Minibinder design against gastropod nucleoredoxin

The target was nucleoredoxin from Gastropoda: MAHLEEILGSELIGQDGSVVPVSSLTDVDLIGIYFSAHWCPPCRGFTPVLGDFYKKLRAAGKKFEVVFVSSDRDQASCKEYYDSMPWLLLPYAERGLKESLAEKYSIRGIPTLVLVDPKDGSTISSEGRNIVTADSDGEEFPWKK

The starting design was a minibinder of 91 residues: MKLREFFKGHKILRVKDKKGEEYVALSDPDGNPVLVLLKLEDYSEEKVKEILLKAYENQEFEFPDEGVKIEDLDLSNPEEIFSVSDYEDEQ

Modelled complex:
Amino acid sequence: MAHLEEILGSELIGQDGSVVPVSSLTDVDLIGIYFSAHWCPPCRGFTPVLGDFYKKLRAAGKKFEVVFVSSDRDQASCKEYYDSMPWLLLPYAERGLKESLAEKYSIRGIPTLVLVDPKDGSTISSEGRNIVTADSDGEEFPWKK
Amino acid sequence: MKLREFFKGHKILRVKDKKGEEYVALSDPDGNPVLVLLKLEDYSEEKVKEILLKAYENQEFEFPDEGVKIEDLDLSNPEEIFSVSDYEDEQ
Repeated sequence: MAHLEEILGSELIGQDGSVVPVSSLTDVDLIGIYFSAHWCPPCRGFTPVLGDFYKKLRAAGKKFEVVFVSSDRDQASCKEYYDSMPWLLLPYAERGLKESLAEKYSIRGIPTLVLVDPKDGSTISSEGRNIVTADSDGEEFPWKK
Repeated sequence: MKLREFFKGHKILRVKDKKGEEYVALSDPDGNPVLVLLKLEDYSEEKVKEILLKAYENQEFEFPDEGVKIEDLDLSNPEEIFSVSDYEDEQ
């Protein structure tokens, strides 16, 4: 079953510029798909909050991964913004996948964090931003019910 | 006052898509178009202020239903309509 590869393609980019196979994400417990842009003032406010949340969960041994999907106007703007993030990046060139993800998860604006099951890409919560602020220590991780 | 500070540096631009249709777009602080807001024919300052106020109040920028991507714009000749920092009700 190649559910994640259908929505995210074959490869993502890590902070060190490394190539991360999407197939490796089936080993995590939860994926956050993060739609954001540097030009967006609410996004600049939320990204550091998500950053602290991400680092806290991973330091506690929770298998949580985030994939940034950029709504920035070009590759350079995307790269500048991504340099402030500790997670993975959907390659900017994948504009078709960005549009497909937005349609699949009914993305109506930014910042939006969708929590998805890595096994099949199904939505755990479309309110990931609210979860991050309400359960800032991740005590209810992975919020599956 | 809150809009002026929240959107400091952002501008409202007149832009064209590659087919020549005209739109109103939000700029980034450097003046580059980043989001199409309205068709030019539907433009009013009140509609733009409403969009920006909604983004401020909701802490979320909603994507307009215009169906025009920033990639589809002709970026050679954007024209500034106004700067968001020029809103007079921010005193």

Nothing was measured experimentally; all structures and binding effects were computational predictions.

In round 1, replacing binder phenylalanine 6 with serine and alanine 55 with methionine seemed to diminish predicted affinity. Phe6, in the first helix, had rested against target Pro41 and Pro42, while Ala55, in the second, had only grazed Pro42. The variant could not be placed reliably on the target and was dropped. A small polar serine may have covered the proline rings poorly, although the larger Met55 could also have interfered.

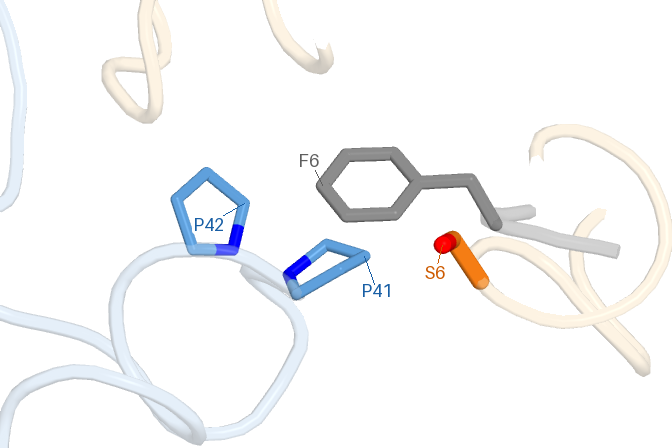
Phenylalanine 6 to serine beside target Pro41 and Pro42, with the old side chain gray, the new one orange and target residues blue. Here and below, any dashes link polar atoms that lie close in one sampled model; the text counts only contacts that most of the models share.

Round 2 changed leucine 26 to glutamate and leucine 35 to lysine, and predicted recognition of the target was far poorer. Both leucines, on the binder's second and third strands, had lain against target Trp39. No dependable binding position emerged, possibly because charged groups were costly to bury beside the largely nonpolar indole ring. Both leucines were retained.

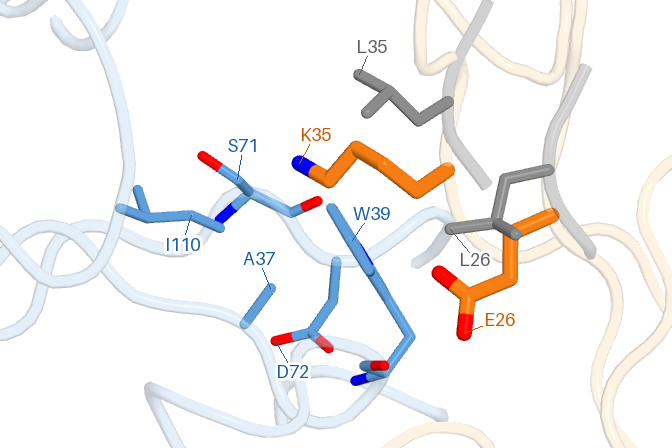
Leucine 26 to glutamate and leucine 35 to lysine, overlaid on the earlier pose near target Trp39, Ser71 and Ile110.

Round 3 paired leucine 35 to asparagine with phenylalanine 63 to isoleucine, and the prediction placed the variant level with the working design. Asn35 still touched target Trp39. In a binder loop, Ile63 kept the backbone hydrogen bond to target Arg108 and the packing against Gly109, but lost the packing Phe63 had made against Arg108 and Ile110. Both positions appeared to allow some variation, but neither replacement was carried forward.

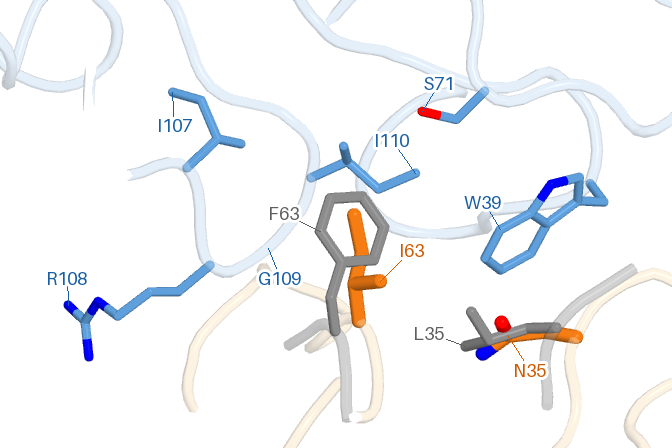
Leucine 35 to asparagine and phenylalanine 63 to isoleucine, with target Trp39, Arg108, Gly109 and Ile110.

In round 4, changing the binder's phenylalanine 63 to leucine did not appreciably alter its computed affinity. Leu63 preserved the backbone bond to target Arg108, while its packing narrowed to Ile110. Elsewhere, the backbone of binder Pro33 gained a hydrogen bond to target Arg73. An aromatic ring thus seemed dispensable at position 63, though the working design kept Phe63.

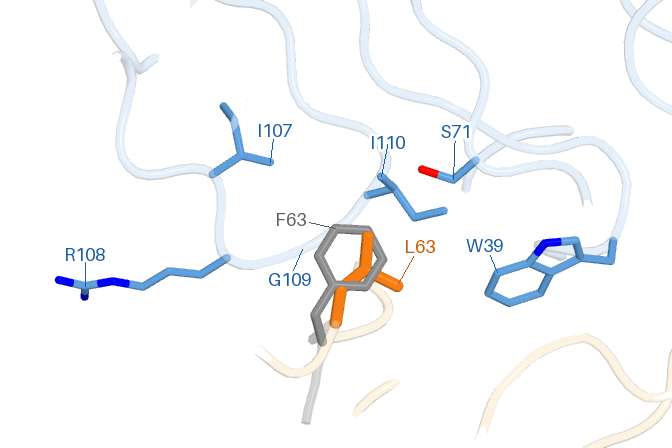
Phenylalanine 63 to leucine near target Trp39 and the stretch from Ile107 to Ile110.

Round 5, phenylalanine 6 to leucine with glutamine 59 to valine, was predicted to be strongly unfavorable for binding. Phe6 had covered target Pro41 and Pro42, and the loop residue Gln59 had hydrogen-bonded through its backbone to target Arg129. The variant gave no trustworthy complex and was set aside. Valine, which branches close to the backbone, might have distorted the loop, or leucine might have fitted the prolines less well.

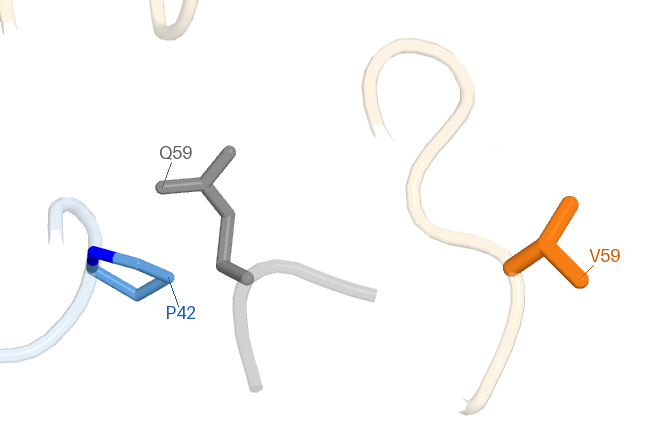
Glutamine 59 to valine, overlaid on the earlier pose near target Pro42.

In round 6, phenylalanine 6 to methionine together with histidine 10 to tyrosine seemed to enhance predicted affinity. Met6 stayed against target Pro41 but gave up Pro42. His10, in a binder loop, had simply leaned on Pro41; Tyr10 did so too and added hydrogen bonds to the backbone of target Trp39 and to Arg44. Tyrosine's longer reach and terminal hydroxyl offered a plausible explanation, although the replacements were not tested separately. Both entered the working design.

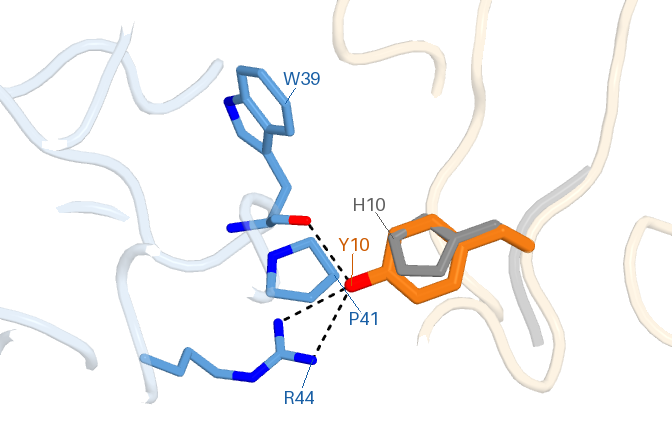
Histidine 10 to tyrosine among target Trp39, Pro41 and Arg44.

In the asparagine 32 to aspartate variant of round 7, modelled recognition of the target was intact. This binder loop position lay against target Arg73 before and after. A negative charge might have been expected to pair with the arginine, but no salt bridge appeared, and Asn32 stayed.

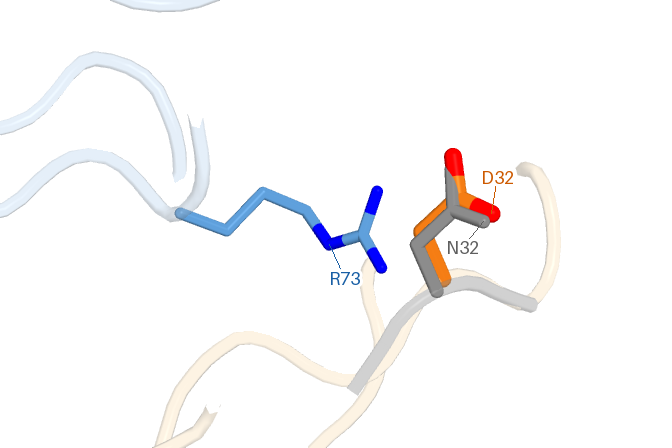
Asparagine 32 to aspartate next to target Arg73.

Round 8 changed glutamate 60 to threonine, which the calculation placed about level with the working design. There, the loop residue Glu60 lay along target Gly109 and Ile110 and formed a salt bridge with Arg129. Thr60 kept that packing and made a hydrogen bond to Arg129 instead, suggesting that a neutral polar group could stand in for the charge. The replacement was not adopted.

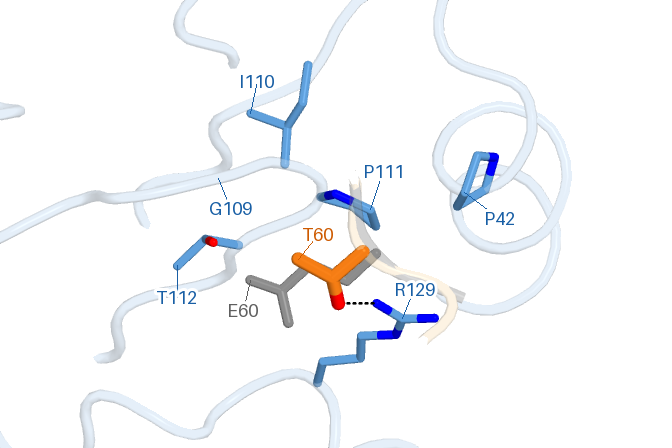
Glutamate 60 to threonine with target Gly109, Ile110 and Arg129.

In round 9, changing tyrosine 10 to tryptophan and aspartate 65 to tryptophan decreased the binder's predicted affinity. Trp10 touched target Trp39 and Pro41 but lacked the tyrosine's hydrogen bonds. The loop residue Asp65 had only brushed target Arg108, and Trp65 found no lasting contact. Binder Phe61 gained contact with target Pro42, while binder Leu26 lost Trp39 and binder Asn58 lost its backbone bond to Arg129. The missing hydrogen bonds may have outweighed the added packing, and the pair was discarded.

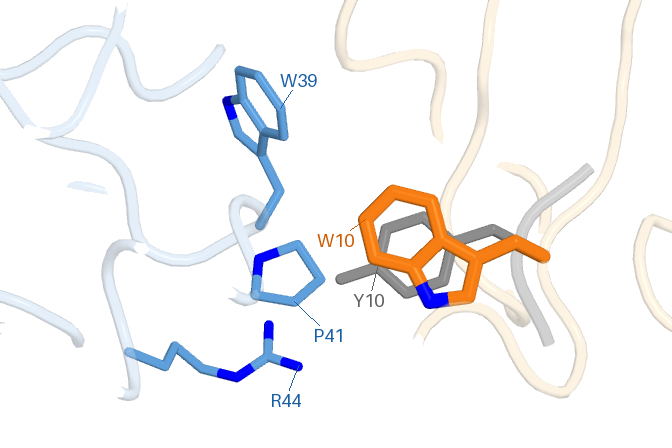
Tyrosine 10 to tryptophan beside target Trp39, Pro41 and Arg44.

Round 10, phenylalanine 63 to valine, was computed to be unfavorable for binding. In the working design, Phe63 spread across target Trp39, Arg108, Gly109 and Ile110. Val63 held the backbone bond to Arg108 but packed only against Ile110. Leucine had shown those same contacts without penalty in the starting design, so the contacts alone did not explain the result. Valine may have been too small to fill the space, and Phe63 remained.

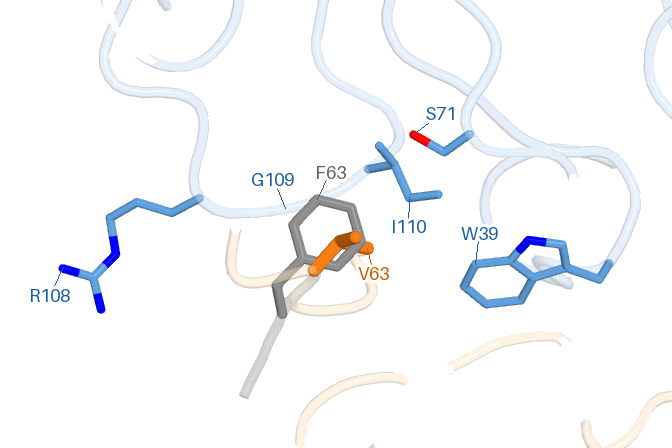
Phenylalanine 63 to valine near target Trp39, Arg108, Gly109 and Ile110.

In round 11, leucine 35 to histidine seemed to leave predicted affinity intact. His35 met target Trp39 as leucine had, and binder Lys69 picked up a contact with target Glu99. Together with the earlier asparagine, this suggested that the strand position accepted polar side chains that were normally uncharged. The working design was unchanged.

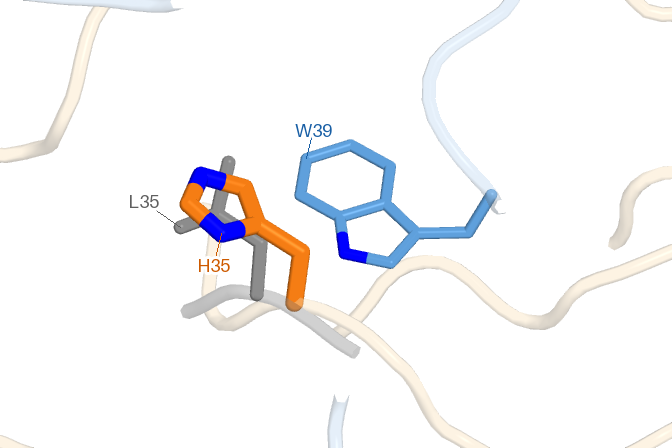
Leucine 35 to histidine beside target Trp39.

Round 12 combined valine 34 to tryptophan with glutamate 60 to tryptophan, and computed recognition of the target was much the same. On the third strand, Trp34 kept valine's contact with target Trp39 and also reached Cys40. Trp60 gave up the salt bridge, lay along target Arg108 through Pro111 and Arg129, and hydrogen-bonded to the Gly109 backbone and Thr112. Binder Asp28 and Ile70 gained contacts with target Trp39 and Arg73 respectively, but binder Leu26 and Leu35 lost Trp39, and Asn32 lost Arg73. Gains and losses may have cancelled, and neither tryptophan was kept.

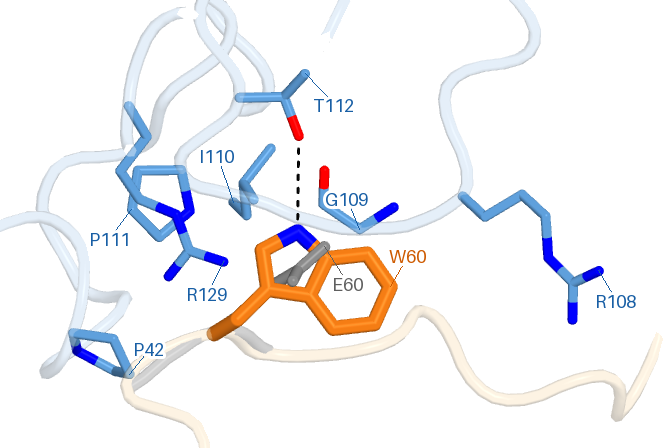
Glutamate 60 to tryptophan with target Arg108 through Thr112 and Arg129.

Round 13 changed proline 33 to tryptophan and phenylalanine 63 to aspartate, and the prediction put the variant far below the working design. The backbone of Pro33, in a binder loop, had bonded to target Arg73, and Phe63 had covered target Trp39 and Arg108 through Ile110. The bound arrangement became uncertain, and the variant was rejected. A short charged side chain probably suited that patch poorly despite the nearby arginine, but exchanging a rigid proline for a bulky tryptophan could also have contributed.

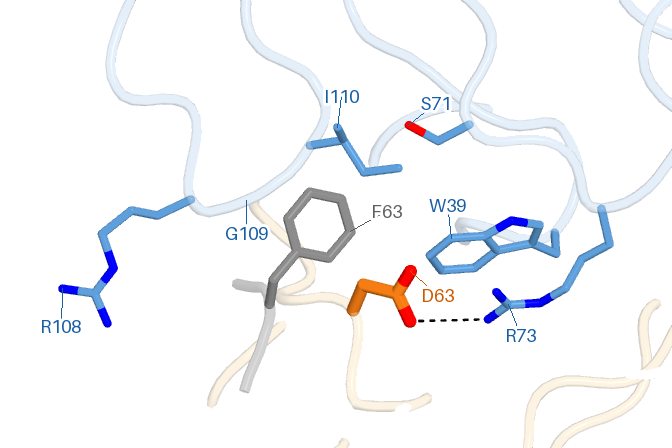
Phenylalanine 63 to aspartate near target Trp39, Arg73, Arg108 and Ile110.

In round 14, changing the binder's phenylalanine 61 to methionine increased its predicted affinity. The loop residue Phe61 had packed against target Trp39 and shared a backbone hydrogen bond with Ile110. Met61 preserved both and also reached target Cys40 and Pro42, although binder Leu26 lost touch with Trp39. The flexible nonpolar chain probably followed this surface more closely than a rigid ring could. Met61 joined the working design.

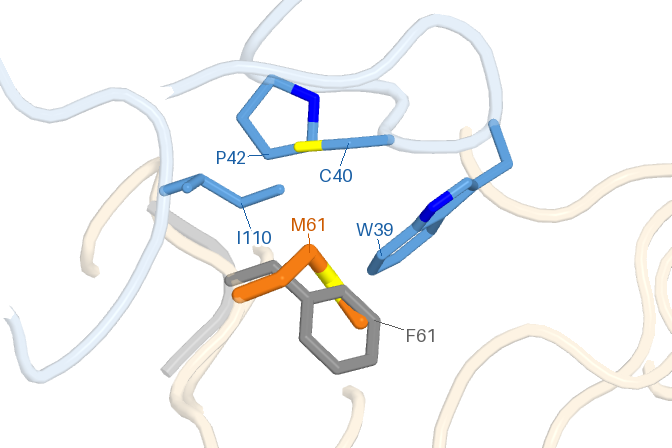
Phenylalanine 61 to methionine among target Trp39, Cys40, Pro42 and Ile110.

Round 15, leucine 3 to isoleucine with glutamate 57 to lysine, was predicted to be favorable for binding. Neither position, in the binder's first and second helices respectively, touched the target consistently before or after, and binder Pro33 lost its backbone bond to target Arg73. The contacts did not account for the gain, though altered internal packing or overall charge might have. Both replacements were carried forward.

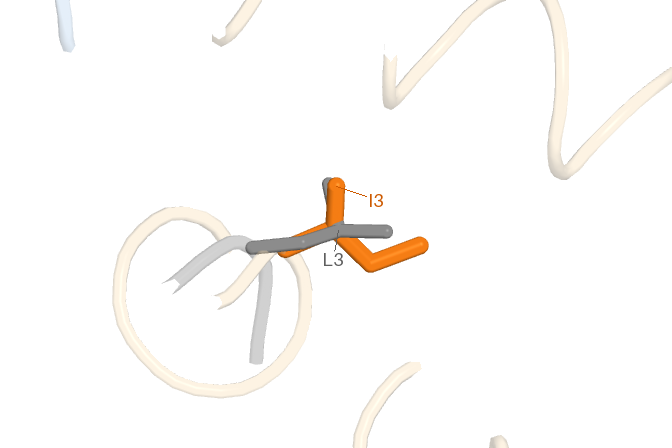
Leucine 3 to isoleucine, with no target residue near enough to be drawn.

In round 16, tyrosine 10 to methionine seemed to diminish predicted affinity sharply. Tyr10 had rested on target Pro41 while hydrogen-bonding to the Trp39 backbone and Arg44, and with methionine no reliable placement was found. Methionine lacked both the hydroxyl of tyrosine and the ring that histidine and tryptophan had also offered Pro41, which may explain the size of the loss. Tyr10 was retained.

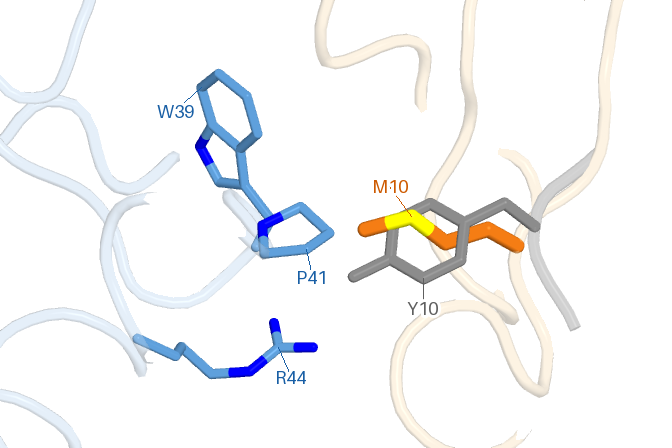
Tyrosine 10 to methionine near target Trp39, Pro41 and Arg44.

The best design overall carried Ile3, Met6, Tyr10, Lys57 and Met61. Its interface was modelled with confidence, and it was predicted to bind far better than the starting design.

Its sequence was: MKIREMFKGYKILRVKDKKGEEYVALSDPDGNPVLVLLKLEDYSEEKVKEILLKAYKNQEMEFPDEGVKIEDLDLSNPEEIFSVSDYEDEQ

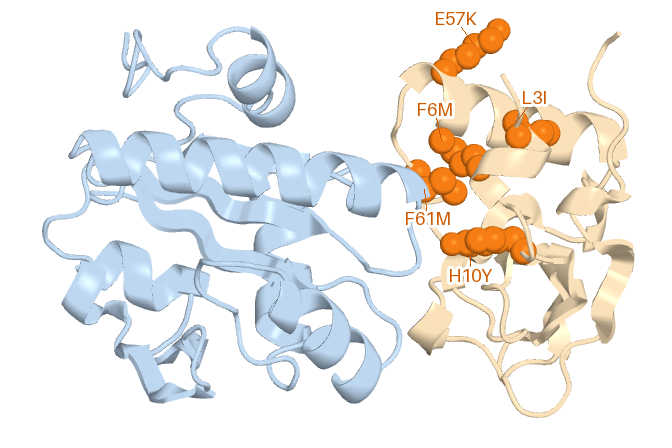
The whole final complex, with the target pale blue, the binder pale orange and side chains that differ from the start as orange spheres.

The predictions favored a binder that covered target Trp39, Cys40, Pro41 and Pro42 with mostly nonpolar side chains, while the backbone at binder positions 61 and 63 paired with target Ile110 and Arg108. Tyrosine was preferred at position 10, apparently for combining a ring with hydrogen bonds, and flexible methionine at 61. Position 63 called for a sizeable hydrophobic residue, with phenylalanine, leucine and isoleucine all accepted. Binder Met6 and Phe7 covered the proline patch, Val34 and Leu35 flanked Trp39, and the backbones of Asn58 and Gln59 held target Arg129. Ile3 and Lys57 helped as a pair without steady contact, while positions 32, 34, 35 and 60 tolerated some replacements without predicted benefit, even when large rings added contacts.

The clearest things to avoid were methionine at binder position 10 and valine at 63, each unfavorable alone. The predictions also disfavored charges at 26 and 35 together, Ser6 with Met55, Leu6 with Val59, tryptophans at 10 and 65, and Trp33 with Asp63, though within each pair the responsibility remained unresolved.